Designing a nanobody against the inhibitor I9 domain of SBT3.1

The target is the inhibitor I9 domain of the subtilisin-like protease SBT3.1 from Arabidopsis thaliana. The site combines a strand surface bearing hydrophobic and aromatic side chains with more polar helices and loops.

Target sequence: VYIFYLGERKHDDPNLVTQSHLEILKSVLGSEEATNKSMVYSYHHGFSGFAAKLKPAEAEKLKKHPEVIILLENRK

The binder is a nanobody of 116 residues, with this starting sequence: QLQLVESGGGLVQAGGSMRLSCAASGSISDYTMGWHRQAPGKQRELVAAIRYERTLYDDSVKGRFTISRDNTKNTVYLQMNSLKVEDTAVYYCARIDWYDGYETYWGQGTQVTVSS

The two are predicted to dock like this:
Amino acid sequence: VYIFYLGERKHDDPNLVTQSHLEILKSVLGSEEATNKSMVYSYHHGFSGFAAKLKPAEAEKLKKHPEVIILLENRK
Amino acid sequence: QLQLVESGGGLVQAGGSMRLSCAASGSISDYTMGWHRQAPGKQRELVAAIRYERTLYDDSVKGRFTISRDNTKNTVYLQMNSLKVEDTAVYYCARIDWYDGYETYWGQGTQVTVSS
């Protein structure tokens, strides 16, 4: 499981923040089904970020996404 | 409608252990199940989450708390070891849907009080 820190929230509505996380994840995974199965948690209070199950190559692509500030690995 | 019922909370000495349970009235298999806590005067915060075999922990509890589930019993657990006074809070079980509406169901909470 990888954690992506995106910094400050862009929306006050937590559903819009979560939608933006799913759109970012989908940009690498390519399908709504793959995106949905990959998501573990969306951080939408305080800061913006999400945790997802990804292959290492997918995580490296997402690390380069313009909105991603920090990538952390949280899975053994 | 889905119901989540937490149990297992109470009073414990610092350094002690406690196990929380959350029984769901429906399936938990494809959802993120989470434990959140809210201390007096603070916002509710994520403690641990599980989806399928994948677990996620807040840094403040990593190595001390363990989330697990039994899908056949529609139950999620939080094993809390090496408890600290700072862990004192109401603990809430949640079921989170990522497919449509991003719907979150909450339990009513169980009080955990850690005394020094």
């Amino acid at each position: 499981v990888y954690i992506f820190y995106l910094g400050e929230r862009k929306h006050d509505d937590p559903n819009l923040v979560t939608q933006s996380h799913l759109e970012i994840l989908k940009s690498v995974l390519g399908s709504e089904e793959a995106t949905n199965k990959s998501m573990v948690y969306s951080y939408h209070h305080g800061f913006s970020g999400f945790a997802a199950k990804l292959k290492p190559a997918e995580a490296e692509k997402l690390k380069k996404h313009p909105e991603v500030i920090i990538l952390l690995e949280n899975r053994k | 409608q889905l119901q989540l019922v937490e149990s297992g909370g109470g009073l414990v000495q610092a350094g002690g252990s406690m196990r929380l349970s959350c029984a769901a009235s429906g399936s938990i298999s494809d959802y993120t199940m989470g434990w959140h806590r809210q201390a007096p005067g603070k916002q509710r915060e994520l403690v641990a989450a599980i989806r399928y075999e994948r677990t996620l922990y807040d840094d403040s509890v990593k190595g001390r708390f363990t989330i697990s589930r039994d899908n056949t019993k529609n139950t999620v657990y939080l094993q809390m070891n090496s408890l600290k006074v700072e862990d004192t809070a109401v603990y809430y079980c949640a079921r989170i849907d990522w497919y449509d509406g991003y719907e979150t169901y909450w339990g009513q909470g169980t009080q955990v009080t850690v005394s020094s």

Both chains are numbered sequentially, without an antibody numbering scheme. Target residues M39, V40 and Y41 lie at the heart of the site, with N36 and K37 on one neighboring helix and T18, Q19 and L22 on another. All structures and binding outcomes here are computed, not measured. Each trial alters the best design so far, called the parent, which stays in place unless a variant improves on it.

Trial 1 combines Y52N in the binder's CDR2 loop with G101D in CDR3. The original residues only graze target K37 and N15, respectively. Binding drops, according to the model. The variant has no reliable pose, and neither substitution can be singled out.

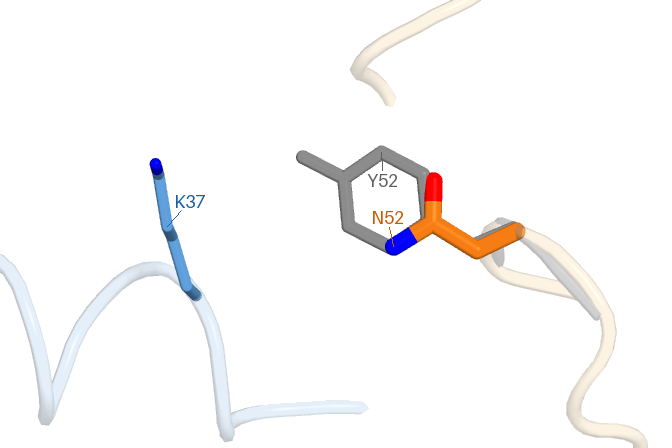
Y52N overlaid on the parent's pose near target K37, with the old side chain gray, the new one orange and target residues blue. These views use one predicted model apiece and draw its polar contacts as dashes; the text goes by what most predictions agree on, which may be fewer bonds.

Trial 2 makes Y102E, replacing a CDR3 tyrosine that rests against target N15, T18, Q19 and L22. The variant is predicted to perform worse than the parent. It cannot be placed with confidence; a carboxylate may be ill suited to this uncharged patch.

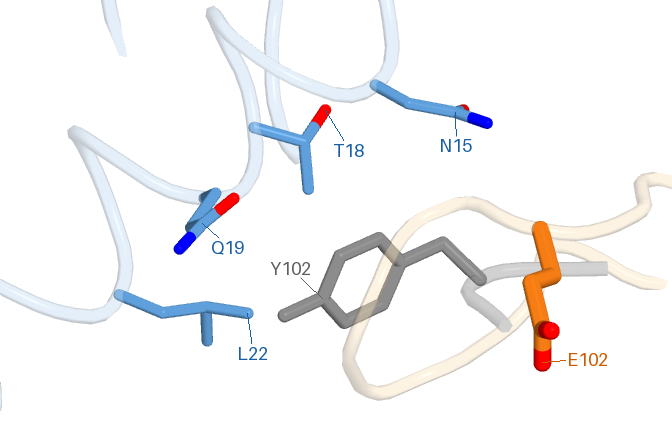
Y102E overlaid on the parent's pose, with target N15, T18, Q19 and L22.

Trial 3 tests G101D alone, at the glycine that brushes target N15. The change seems to hurt predicted binding. Again no dependable pose emerges, perhaps because the loop needs glycine's flexibility or tolerates extra negative charge poorly. This substitution could account for trial 1, leaving the effect of Y52N unknown.

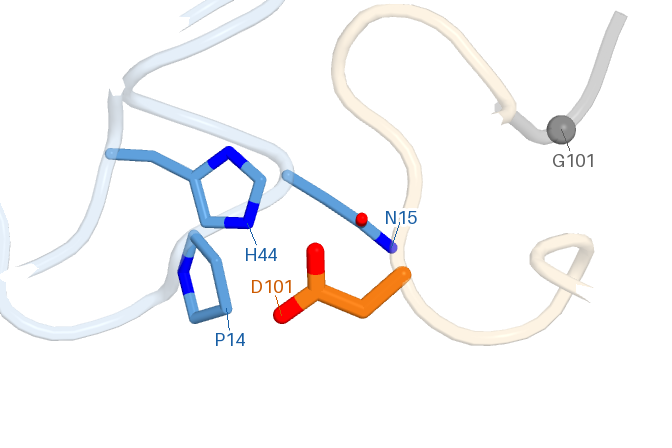
G101D overlaid on the parent's pose, with target P14, N15 and H44.

Trial 4 pairs R54V in CDR2 with Y99K in CDR3. The arginine lies against target V1, V40 and K53 and hydrogen bonds to the backbone of K37, while the tyrosine touches target N36. Modelled binding rises sharply, and both substitutions pass into the new parent.

Binder V54 still touches target V1 and V40, and the backbone of binder K99 hydrogen bonds to target N36. Binder Y52 now bonds to the target's K37 backbone and leans on K53, although a few contacts elsewhere lapse. Valine plausibly suits the hydrophobic patch while removing a positive charge near target K53, but the credit belongs to the pair.

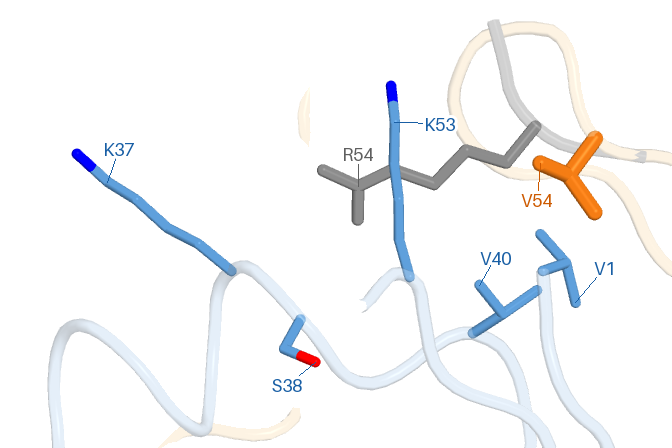
R54V with target V1, K37, V40 and K53.

Trial 5 combines L56A in CDR2 with D100Y in CDR3. The leucine sits against target V40 and A51, and the aspartate touches the similarly charged target E32. The variant is predicted to perform far worse than the parent. Alanine only skims target Y43, while tyrosine remains against E32. Lost hydrophobic packing may outweigh any relief of repulsion, though the effects are not separated.

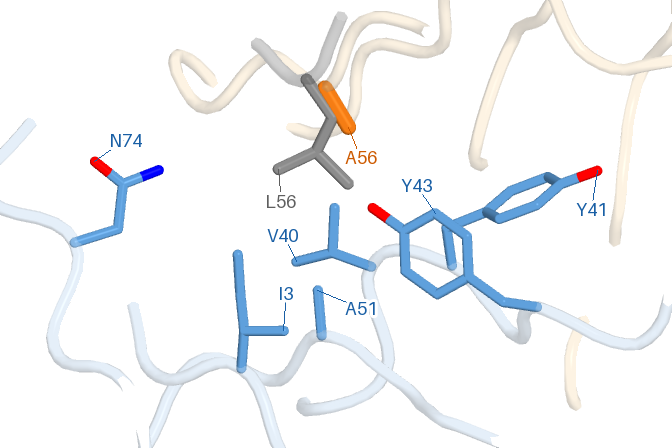
L56A with target V40, Y41, Y43 and A51.

Trial 6 makes R51W in CDR2. This arginine hydrogen bonds to the target backbone at N36 and M39 and lies against K37 and V40. The change seems to hurt predicted binding badly. No trustworthy pose results, probably because a rigid indole cannot reproduce arginine's spread of hydrogen bond donors.

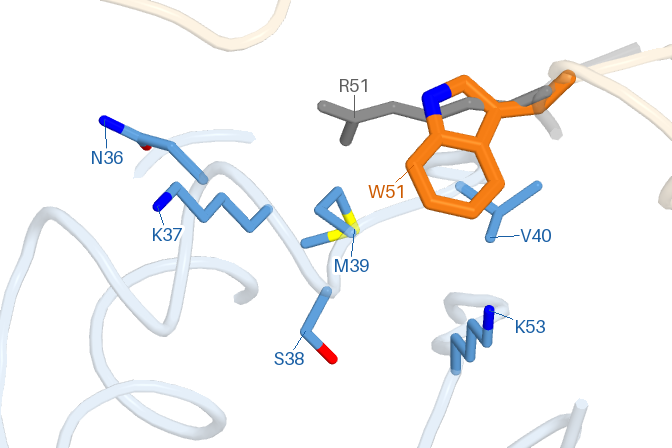
R51W with target N36, K37, M39 and V40.

Trial 7 joins the reversion V54R to W98F in CDR3. The valine touches target V1 and V40. The tryptophan spans target T18, N36 and M39 through S42, and its backbone bonds to N36. Computed binding falls steeply. Phenylalanine loses target N36 and S42, arginine brings its charge back beside target K53, and binder Y52 loses its hydrogen bond. Either substitution could be responsible.

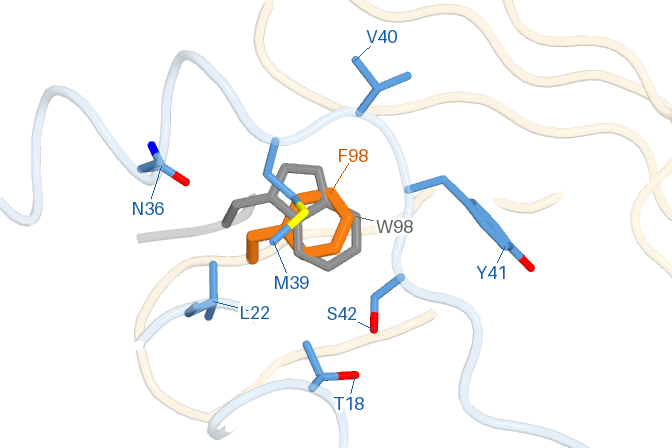
W98F with target T18, N36 and M39 through S42.

Trial 8 changes that broadly contacting tryptophan alone, with W98H. The variant is expected to perform far worse than the parent. The model finds no convincing pose, suggesting that the smaller, more polar ring cannot cover the surface around target M39 and V40.

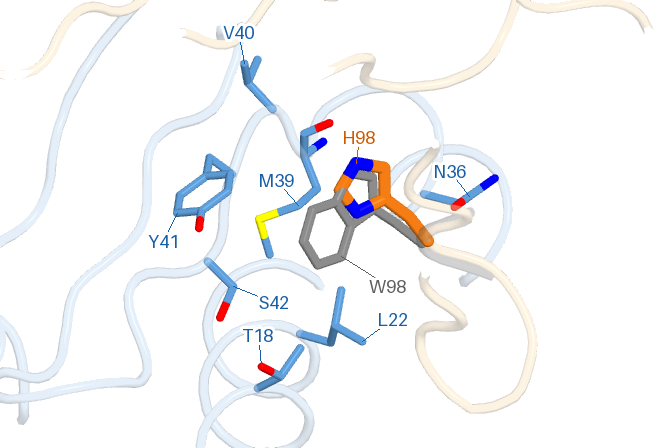
W98H with target T18, N36 and M39 through S42.

Trial 9 makes W98V, putting a short branched side chain where the indole bridges target helix and strand. The change seems very damaging to predicted binding. Valine retains only target M39, so hydrophobic character without reach appears insufficient.

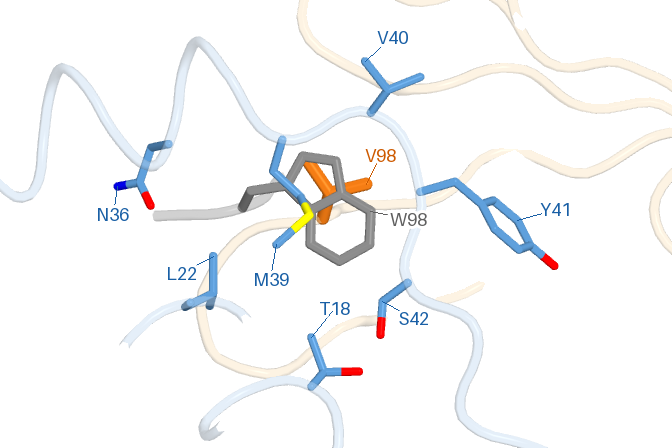
W98V with target T18, L22 and M39 through S42.

Trial 10 replaces the same bridging ring through W98I. Binding drops greatly in the model. Isoleucine reaches target M39 and V40 but misses T18, N36, Y41 and S42. As with valine, binder Y52 loses its bond to target K37, hinting that the tryptophan also helps seat CDR2.

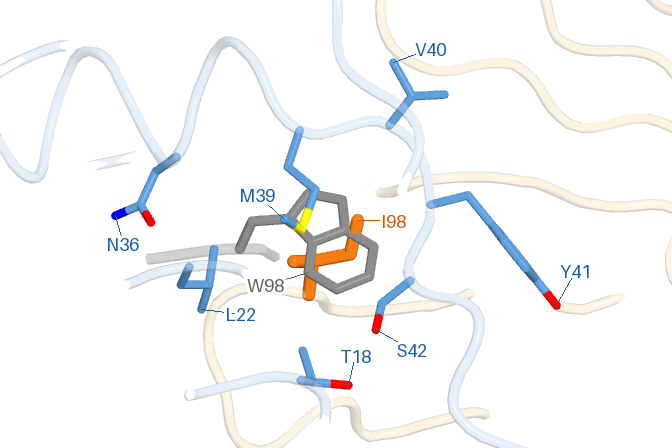
W98I with target T18, N36 and M39 through S42.

Trial 11 combines A49L in CDR2 with the reversion K99Y. The alanine scarcely reaches target Y41, and the lysine's backbone bonds to target N36. The variant is predicted to fare far worse than the parent. Leucine now presses on target Y41, and tyrosine touches target N36 and bonds to E33, but binder Y52 loses its bond to target K37 and its contact with K53. The new contacts may come at the cost of CDR2's fit, with neither substitution isolated here.

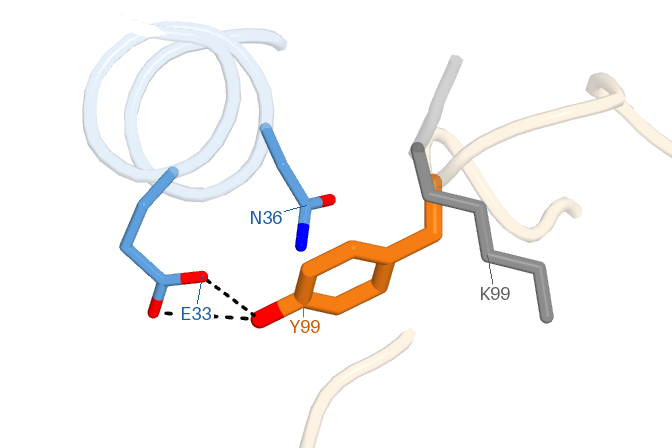
K99Y with target E33 and N36.

Trial 12 makes T32V in CDR1, where threonine hydrogen bonds to the backbone of target V40. The change seems to weaken predicted binding severely, and the pose becomes uncertain. Valine has nearly the same shape but lacks the hydroxyl, which points to that hydrogen bond as an anchor.

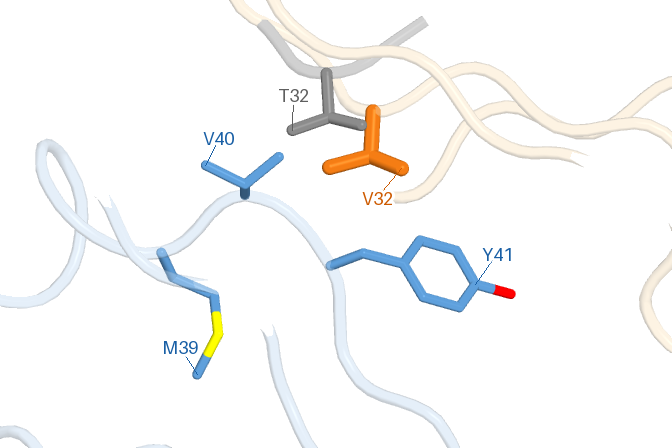
T32V with target M39, V40 and Y41.

Trial 13 tests W98M, at the tryptophan covering target T18, N36 and M39 through S42. Modelled binding drops sharply. Methionine keeps these neighbors except N36, while binder Y52 again loses its hydrogen bond. A flexible chain can apparently touch much of the same surface without replacing a broad, rigid ring.

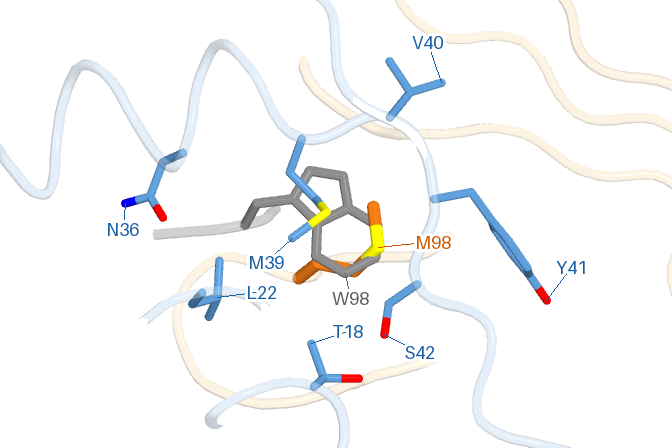
W98M with target T18, N36 and M39 through S42.

Trial 14 makes A49V, enlarging the alanine that grazes target Y41. The variant is predicted to perform on par with the parent, so alanine stays. Valine meets Y41 more fully, but binder L56 parts from target A51 and binder D100 from target E32. The gains and losses may cancel.

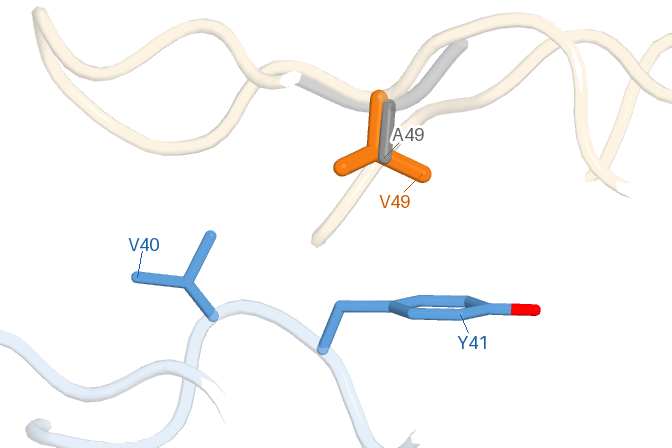
A49V with target V40 and Y41.

Trial 15 makes Y102V. In the current parent, this tyrosine hydrogen bonds to target N15 and rests against N15 and T18. The change seems to help predicted binding, and the variant becomes the parent.

Valine only brushes target T18 and L22. Elsewhere in CDR3, D97 gains a hydrogen bond to target N36 as the W98 backbone loses its own. The valine's contacts do not explain the gain. A small, uncharged residue may let the loop settle better without the charge that glutamate introduces in trial 2, although that trial has a different parent.

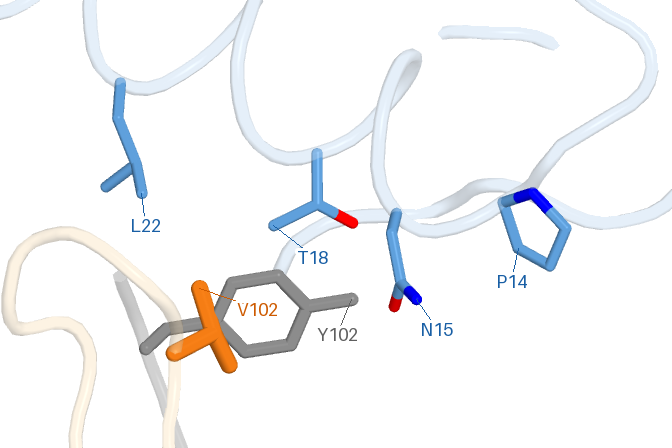
Y102V with target P14, N15, T18 and L22.

Trial 16 makes R51G, removing the side chain that bonds to the target backbone at N36 and M39. Binding falls steeply, according to the model, and no reliable pose remains. Since both glycine and tryptophan fare badly, arginine's particular reach and hydrogen bonding probably matter more than bulk alone.

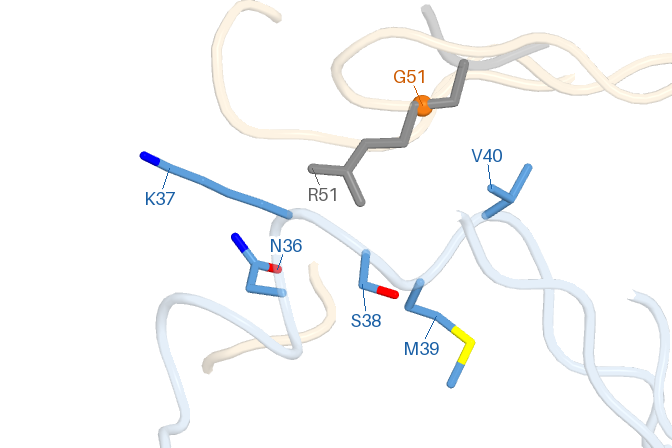
R51G with target N36 through V40.

Trial 17 pairs R51S with D97G, replacing that same arginine and the aspartate bonded to target N36. The variant is predicted to perform far worse than the parent. Its placement is unresolved. Serine is probably too short to stand in for arginine, though the lost aspartate may contribute.

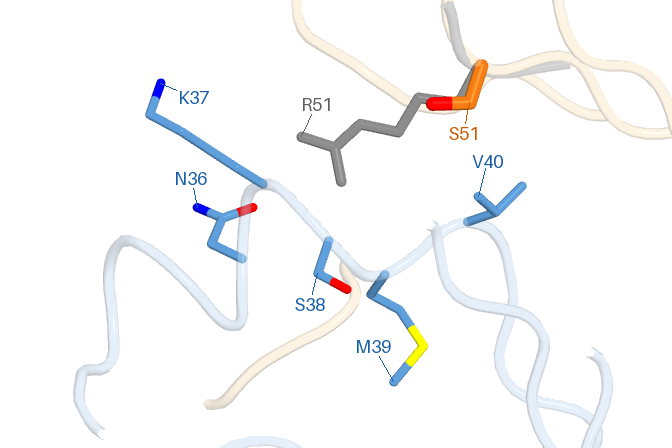
R51S overlaid on the parent's pose, with target N36 through V40.

Trial 18 combines T32V with Y52W. The threonine bonds to the backbone of target V40, while the tyrosine bonds to that of target K37 and touches K37 and K53. The pair seems to hurt predicted binding greatly. Tryptophan keeps the packing, valine only skims target V40 and Y41, and neither retains its predecessor's hydrogen bond. Given trial 12, T32V could suffice to explain the loss.

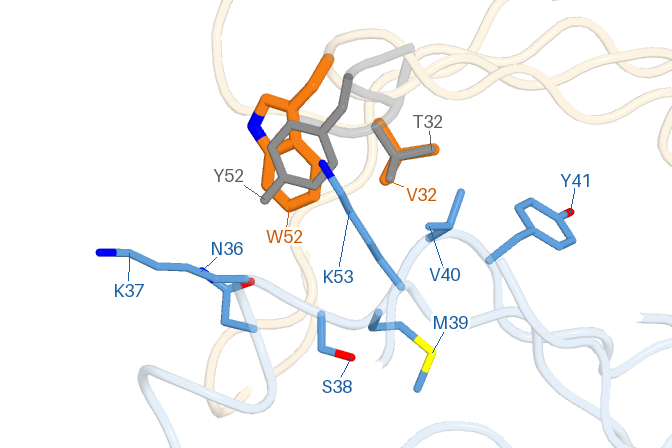
Y52W and T32V with target K37, V40, Y41 and K53.

Trial 19 tests A49L alone, at the alanine just within reach of target Y41. Computed binding drops sharply. Leucine contacts Y41, but the binder's framework H36 no longer packs against that ring. Binder L56 also leaves target V40, and binder Y52 loses its hydrogen bond. With valine tolerated, crowding is the likely cause, and it may also explain trial 11.

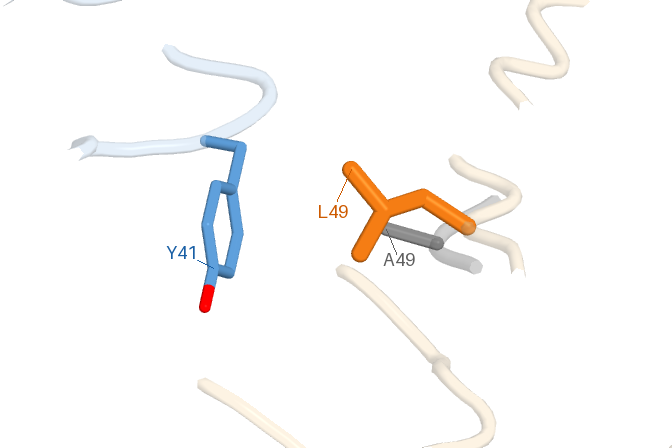
A49L with target Y41.

The best design is the variant from trial 15, carrying R54V, Y99K and Y102V. It is predicted to bind far better than the starting design, with a confidently modelled interface.

Final sequence: QLQLVESGGGLVQAGGSMRLSCAASGSISDYTMGWHRQAPGKQRELVAAIRYEVTLYDDSVKGRFTISRDNTKNTVYLQMNSLKVEDTAVYYCARIDWKDGVETYWGQGTQVTVSS

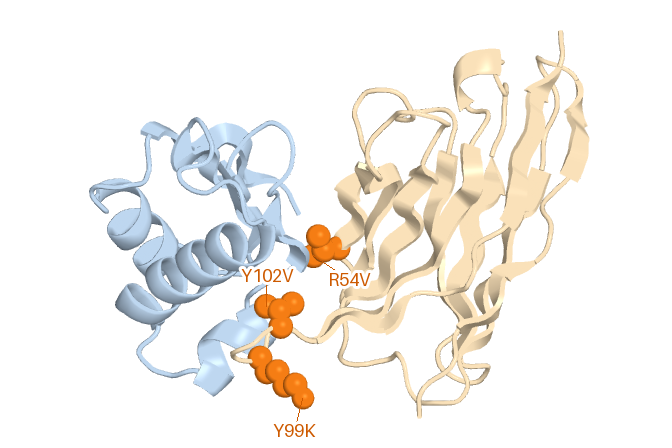
The final complex, with the target pale blue, the binder pale orange and the side chains that differ from the start shown as orange spheres.

The predictions favor a binder that hydrogen bonds to the target's exposed backbone from N36 to V40 and covers the adjoining hydrophobic surface. On the binder, this calls for threonine's hydroxyl at 32, arginine's long reach at 51 and tryptophan's broad ring at 98. Binder Y52 and L56 appear to support this core, though neither is changed alone, while binder H36, L46 and I96 surround target Y41.

Around the core, the predictions favor binder V54 together with K99, alanine or valine at 49, glycine at 101 and a small uncharged side chain such as valine at 102. They argue against shrinking W98, removing the hydrogen bonding groups of T32 or R51, placing acidic residues at 101 or 102, and crowding target Y41 with leucine at binder position 49.